Biochemist: The target is a phage Holliday junction resolvase: MKKRIEIFYLENDKNLGNPKGSSRPRFSGGGHTYMPAPYVKHKKFVAEQLPDLMIDKPIRLTIEFYFKPSKSWPKHKKESHIGQPHSIKPDIDNLLKTILDAGNNKLWTDDVLISEIRTFKKWDSVARTVLIIEELNNDEQDV

The starting nanobody, numbered sequentially along its chain, is: QVQLVESGGGLVQPGRSLRLSCAASGYDISKSNTAWYRQAPGKQRELVASIIKNGETVYADSVKGRFTISRDNGKNTVYLQMNSLKPEDTAVYYCNVGYADYWGQGTQVTVSS

In silico complex, binder last:
């Protein structure tokens, strides 16, 4: 069975306005690590939009990242980018990590179950992330 | 099984208004994000507006200030109020609720003088 989940962003908050890559942990005094607050806020916002699927079978995951051009860009620059590949920061592996972290123990029981991934990032007029989740093995055989 | 029925489309002159409805069954619309998409002939389906589960709304720039998305959880129905319609708004309009990867028939909106 195939699930389609859309994650929307809020353009009035720079940490919630577009897809965001995972940050590196930081060190505190005393040798402890922590994640930066902007990343924590973003990941929580993403996770709150996800259903509790708790898939416990191998899955194929498709992740589509859509970035909205900066408000400061001229109109013609914004329009020319719509639909084109997004080829600036954040890196796609960091974007993927945010989604895998947000989905763990919510969309799937453990991300070890993700055996196939397809992903891309593009410019679009509305910032969003689209997840397409397919359970693998035996769905077609059960017919 | 989720079923979605879009309605309220039609042929209208530029500057007029229409209100689209999307009646859902088999899924509680308050449990997911909801959205309206549109597809013009020869173009890809594009997002028009959405309501996030927490109630925040998102609009494409091309419709901001003209379109308003809303929902009535008691009727399990999503609406799109479309004011100041333009010829470039001509498309089949689709709603999306829940997490199933499928689309209904949509409702045709045609804006022409």
């Amino acid at each position: 069975m195939k699930k389609r989940i859309e994650i929307f962003y809020l353009e009035n908050d720079k940490n919630l306005g577009n897809p965001k890559g995972s940050s590196r942990p930081r060190f505190s005094g005393g040798g402890h690590t922590y994640m930066p607050a902007p990343y924590v806020k973003h990941k929580k916002f993403v996770a709150e939009q996800l259903p509790d699927l708790m898939i416990d079978k191998p899955i194929r995951l498709t992740i589509e990242f859509y970035f909205k051009p900066s408000k400061s860009w001229p109109k013609h620059k914004k329009e020319s980018h719509i639909g084109q590949p997004h080829s600036i920061k954040p890196d796609i592996d960091n974007l993927l990590k945010t989604i895998l972290d947000a989905g763990n123990n919510k969309l799937w029981t453990d991300d070890v179950l993700i055996s196939e991934i397809r992903t891309f990032k593009k410019w679009d007029s509305v910032a969003r992330t689209v997840l397409i989740i397919e359970e693998l093995n035996n769905d077609e055989q059960d017919v | 099984q989720v079923q979605l029925v879009e309605s309220g489309g039609g042929l209208v002159q530029p500057g007029r208004s229409l209100r689209l409805s999307c009646a859902a069954s088999g899924y509680d619309i308050s449990k997911s994000n909801t959205a309206w998409y549109r597809q013009a002939p020869g173009k890809q389906r594009e997002l028009v507006a959405s309501i996030i589960k927490n109630g925040e709304t998102v609009y494409a720039d091309s419709v901001k200030g003209r379109f308003t998305i809303s929902r009535d959880n008691g009727k399990n129905t999503v609406y799109l109020q479309m004011n100041s319609l333009k010829p470039e708004d001509t498309a089949v309009y689709y709603c999306n609720v829940g997490y199933a990867d499928y689309w209904g028939q949509g409702t045709q909106v045609t804006v022409s003088s």

Structural biologist: All the structures and effects here come from computational prediction rather than measurement, so real binding may differ.

Biochemist: What does S50P do in the nanobody's CDR2?

Structural biologist: Predicted affinity is essentially unchanged. Proline rests against the target's F8, as serine does, and binder Y99 picks up a contact with target K3. The starting design remains the parent.

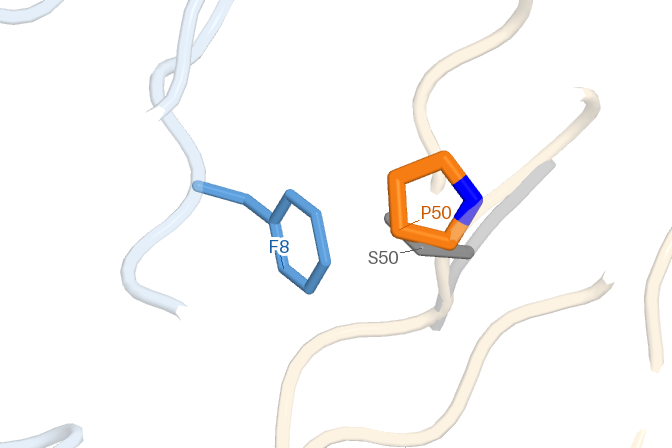
S50P beside target F8, with the old side chain in gray, the new one in orange and target residues in blue. Each close-up shows one of several predicted models, with close polar atoms joined by dashes; some don't hold up in repeat predictions, and the text doesn't count them.

Biochemist: And N54W+Y59T, also in CDR2?

Structural biologist: Again, predicted affinity holds steady. N54 only grazes target F45, whereas tryptophan lies against F45, E48 and Q49 on the target's helix. Threonine gives up Y59's faint contact with target V126. The added contact brings no net benefit, and neither mutation is kept.

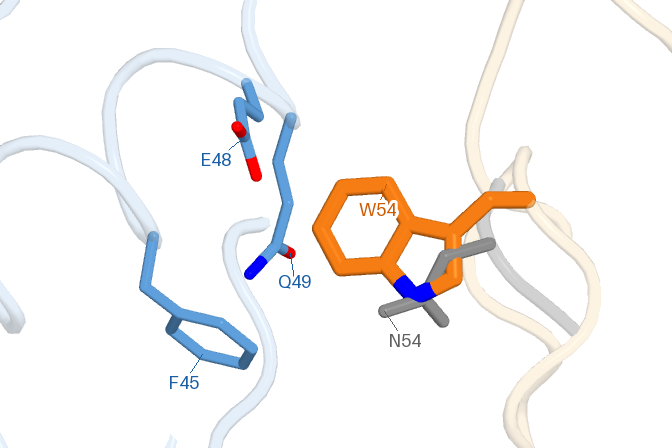
N54W with target F45, E48 and Q49.

Biochemist: How does V58H+D101W fare?

Structural biologist: Predicted affinity decreases sharply. In CDR2, histidine replaces a loosely touching valine, hydrogen-bonds to the backbone of target Y9 and meets E11. In CDR3, tryptophan extends D101's contacts with target K2 and R4 to K3 and I132. Removing an acid beside these basic residues may be costly, but the pair does not isolate that effect.

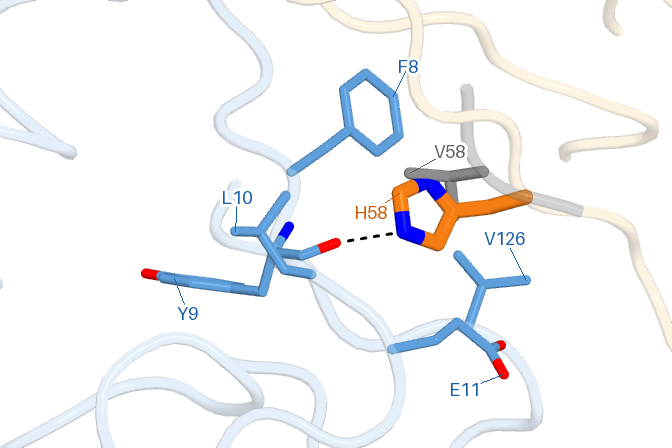
V58H with target F8, Y9, L10, E11 and V126.

Biochemist: What if S50P is combined with a CDR1 mutation, as T34S+S50P?

Structural biologist: Predicted affinity increases, and this candidate becomes the parent. Proline again sits against target F8, while neither threonine nor serine at 34 keeps a stable target contact. Since S50P alone is neutral, the gain seems to need T34S, by itself or with the proline. The contacts do not show why.

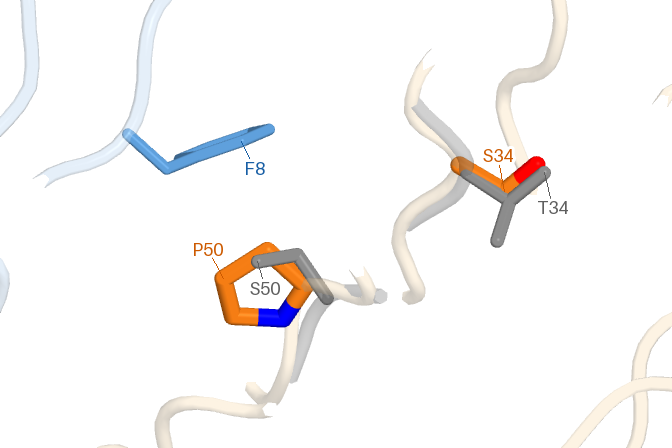
S50P and T34S with target F8.

Biochemist: What happens with I52E+Y99Q?

Structural biologist: There is a large decrease in predicted affinity, and the complex cannot be placed reliably. In the parent, CDR2's I52 touches target F8 and Q49, while CDR3's Y99 lies against I5 and P51 and forms a backbone hydrogen bond with R4. Polar replacements plausibly suit these largely nonpolar contacts poorly, though either mutation could be responsible.

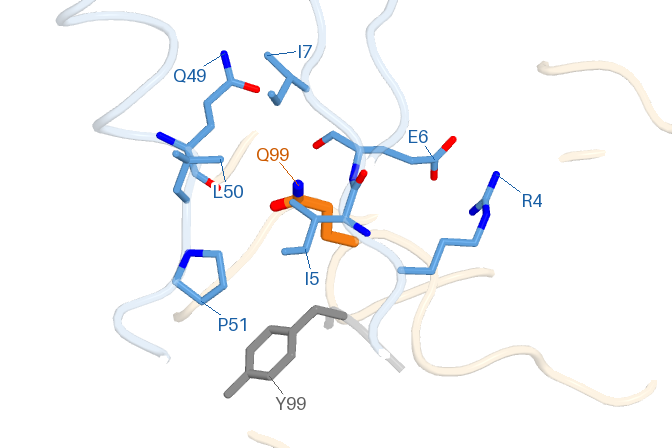
Y99Q laid onto the parent's pose, with target R4, I5, P51 and nearby residues.

Biochemist: What about K53V in CDR2?

Structural biologist: It leaves predicted affinity about level. Lysine's hydrogen bond to the backbone of target E48 gives way to a valine contact with Q49, so that bond appears dispensable. The parent stays.

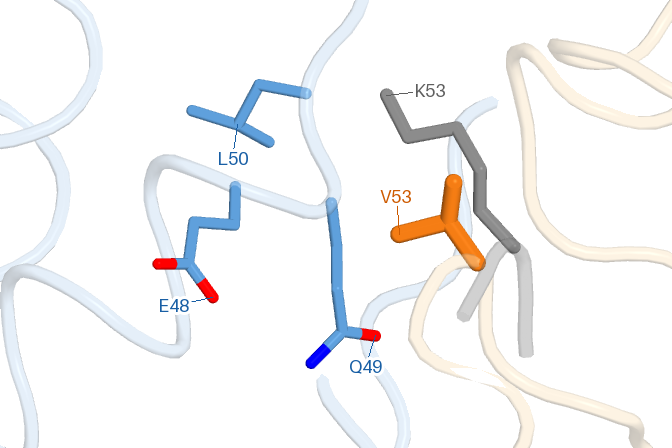
K53V with target E48, Q49 and L50.

Biochemist: And A100E in CDR3?

Structural biologist: Predicted affinity increases. Alanine only brushes target R4, but glutamate forms a salt bridge with K3. An acid likely suits this basic stretch of the target's first strand, and A100E joins the parent.

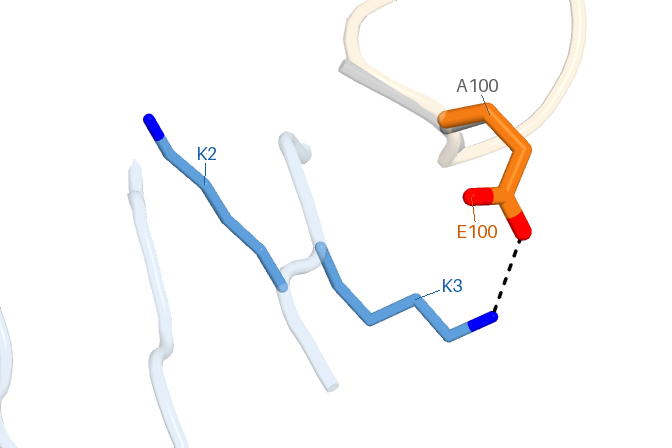
A100E with target K2 and K3.

Biochemist: What does G98Y do in the same loop?

Structural biologist: It decreases predicted affinity and is dropped. Both residues make only marginal contact with target R4, so the contacts offer no explanation. Glycine may permit a loop shape that tyrosine disfavors.

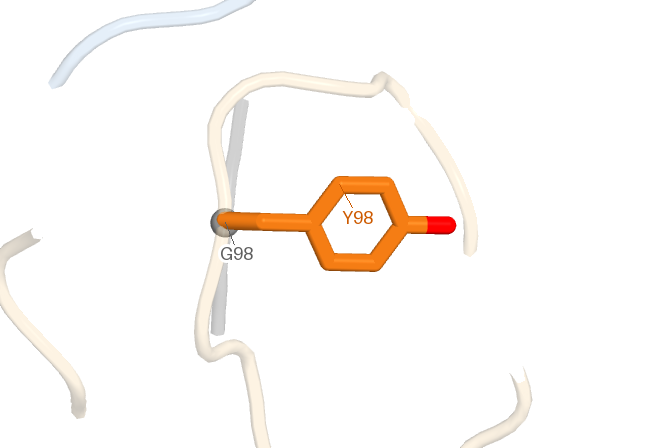
G98Y, with no target residue close enough to be drawn.

Biochemist: How about I52T?

Structural biologist: Predicted affinity hardly moves, and the parent stands. Threonine loses isoleucine's contact with target Q49 and only skims F8, suggesting that close packing here is not essential.

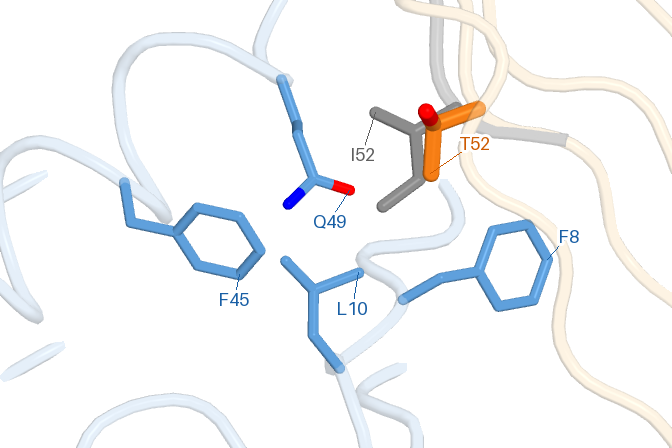
I52T with target F8, L10, F45 and Q49.

Biochemist: And I52P?

Structural biologist: There is no real change in predicted affinity, so isoleucine stays. Proline retains the contact with target F8 but not Q49. Binder L47 and E56 lose touch with target F8 and L10 respectively, while binder D61 no longer sits near the like-charged target E11. These effects may offset one another.

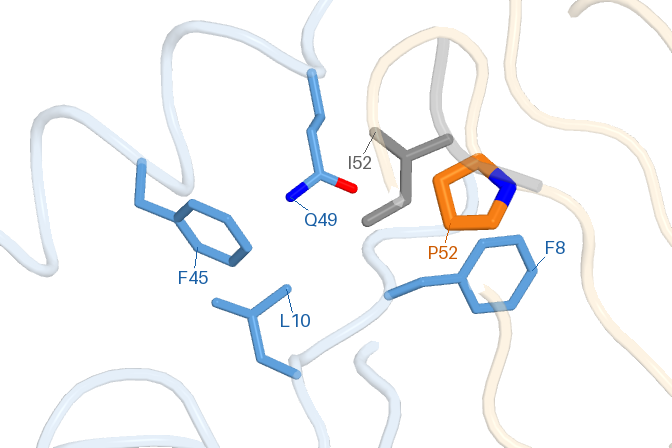
I52P with target F8, L10, F45 and Q49.

Biochemist: What comes of N33Y in CDR1?

Structural biologist: Predicted affinity decreases steeply, and N33 is retained. Asparagine hydrogen-bonds to target Q49 and the backbone of E6 while touching F8. Tyrosine contacts E6 and F8 but makes neither bond, and binder K53 loses its bond to target E48. A compact amide seems to fit this spot better than a ring.

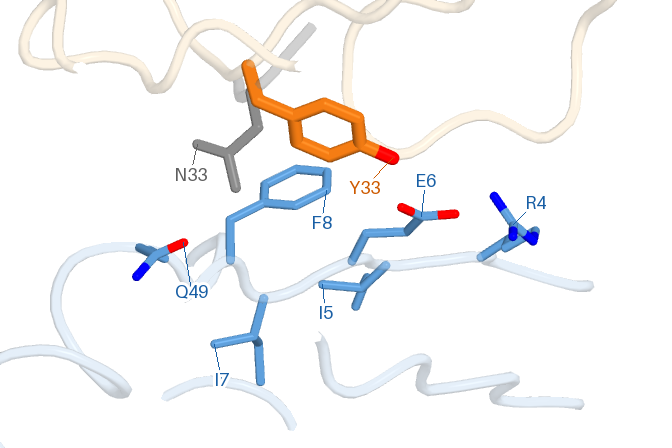
N33Y with target E6, F8, Q49 and nearby residues.

Biochemist: What does K53Y give?

Structural biologist: Much the same predicted affinity, so it is not kept. Tyrosine lies along target E48 and Q49 and hydrogen-bonds to E48, replacing lysine's bond to that residue's backbone. Together with K53V, this suggests a tolerant position.

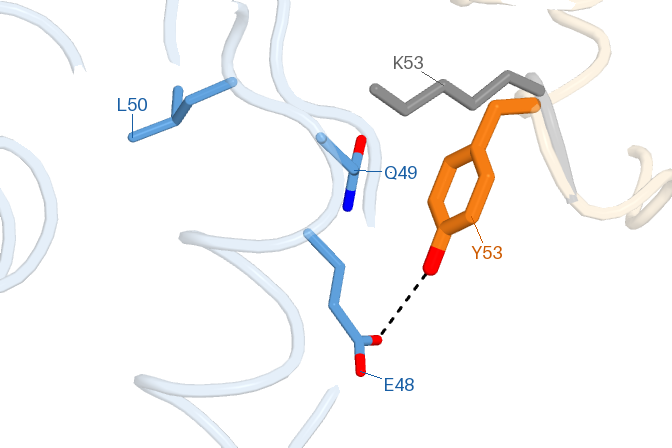
K53Y with target E48, Q49 and L50.

Biochemist: And N96T, at the base of CDR3?

Structural biologist: Predicted affinity increases, making this the new parent. Asparagine has only slight contact with target R4 and E6, whereas threonine hydrogen-bonds to E6. Binder A35 also comes to rest against target F8. The short hydroxyl side chain may help the nanobody settle against the strand.

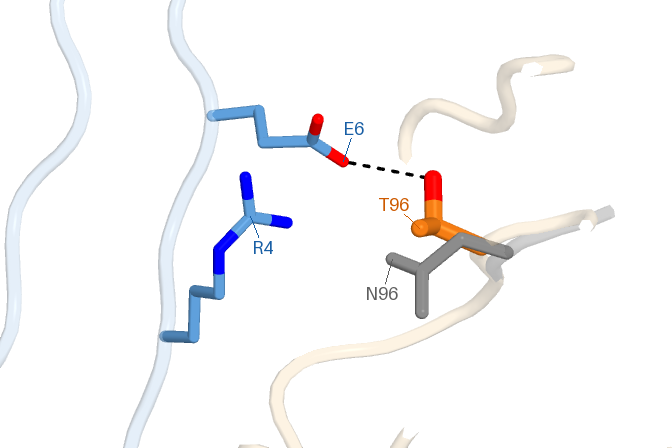
N96T with target R4 and E6.

Biochemist: How does S34Y+E100D compare?

Structural biologist: Predicted affinity decreases greatly, and both are discarded. Aspartate preserves the salt bridge to target K3, and tyrosine, like serine, scarcely reaches F8. Binder G98 gains a backbone hydrogen bond with target E6, while framework W103 loses contact with target R4. Bulk at 34 or shorter reach at 100 could disturb the fit, but the contacts do not settle it.

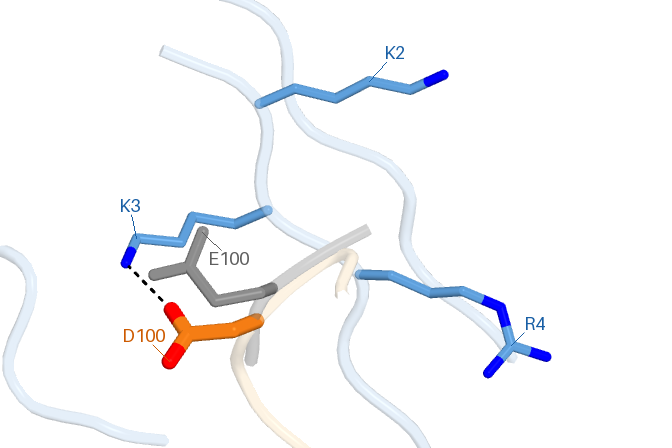
E100D with target K2, K3 and R4.

Biochemist: What about V58E?

Structural biologist: Predicted affinity stays about the same, as does the parent. Unlike the loosely placed valine, glutamate contacts target L10 and E11 and hydrogen-bonds to E11's backbone. Binder I52 also reaches target F45. Repulsion between the two glutamates may cancel those gains.

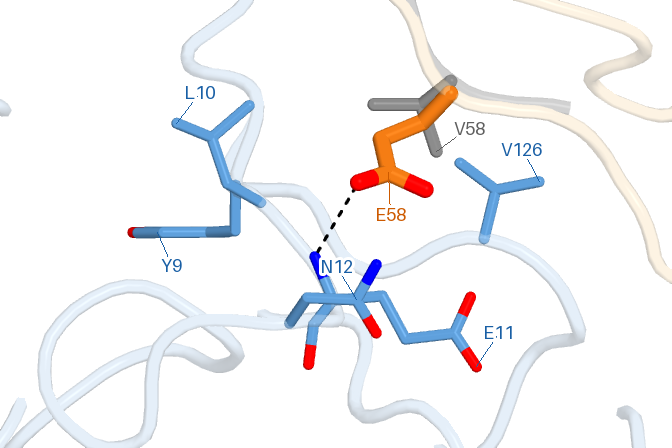
V58E with target Y9, L10, E11, N12 and V126.

Biochemist: And Y59P+Y99A?

Structural biologist: The pair decreases predicted affinity and is set aside. Alanine keeps the backbone bond with target R4 and the contact with I5, but trades P51 for K3. Proline loses Y59's faint contacts with target E11 and V126. Binder W103 leaves target R4, while I52 gains F45. Losing the ring at 99 may matter, though proline could also strain the backbone.

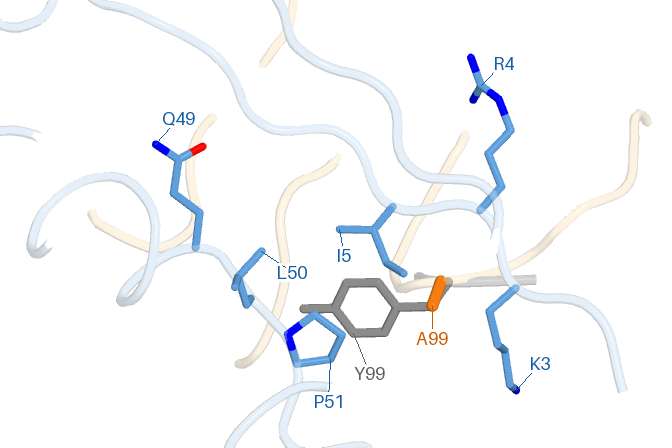
Y99A with target K3, R4, I5, P51 and nearby residues.

Biochemist: What does N33R do?

Structural biologist: It brings a large decrease in predicted affinity. Arginine keeps the bond to target E6's backbone and the F8 contact, but loses the bond to Q49, and the nanobody shifts. Binder V58 and Y99 find new contacts, while A35 loses target F8 and framework Y37 loses its bond to R4 and its packing against E6. Like tyrosine, arginine is probably too large to link strand and helix as asparagine does.

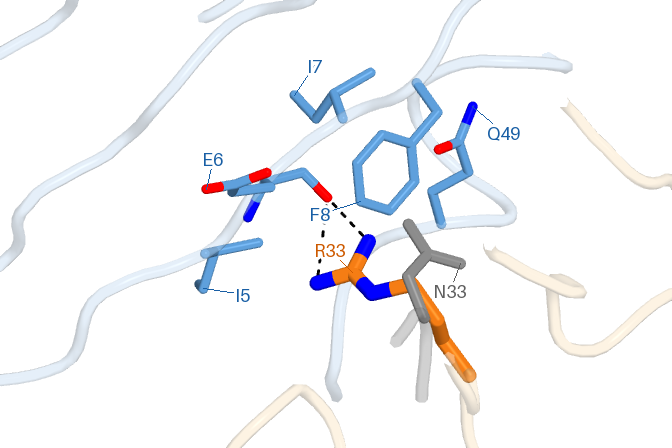
N33R with target I5, E6, I7, F8 and Q49.

Biochemist: Which design comes out best overall?

Structural biologist: The one carrying T34S+S50P+N96T+A100E, with a confidently modelled interface and a large increase in predicted affinity over the start: QVQLVESGGGLVQPGRSLRLSCAASGYDISKSNSAWYRQAPGKQRELVAPIIKNGETVYADSVKGRFTISRDNGKNTVYLQMNSLKPEDTAVYYCTVGYEDYWGQGTQVTVSS

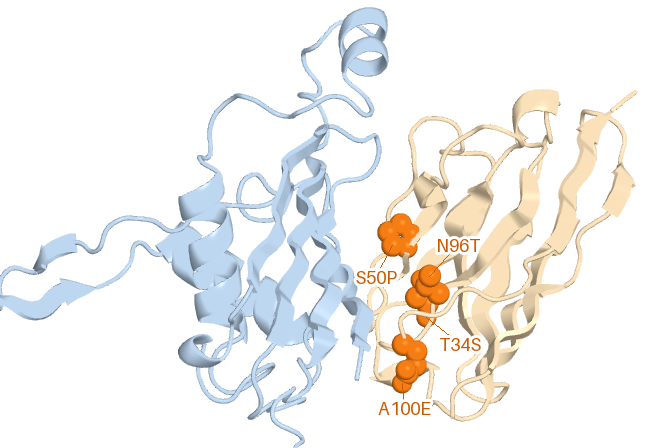
The final complex, with the target in pale blue, the binder in pale orange and side chains that differ from the start as orange spheres.

Biochemist: So what does this target want from a binder?

Structural biologist: The predictions favor a close fit along its first strand. At the basic end, binder E100 and D101 pair with target K3 and K2, while Y99 bonds to R4's backbone and covers I5 and P51. Target E6 takes hydrogen bonds from binder Y37, T96 and N33, whose small amide also reaches Q49. Target F8 is surrounded by the nonpolar A35, L47, P50 and I52.

Binder positions 52 and 53 accept some variety, and extra contacts from 54 or 58 show no net gain. The predictions argue against bulky residues at 33 or 98 and, less certainly because those mutations come in pairs, against enlarging 34, placing an acid at 52, removing the ring at 99 or giving up the acid at 101.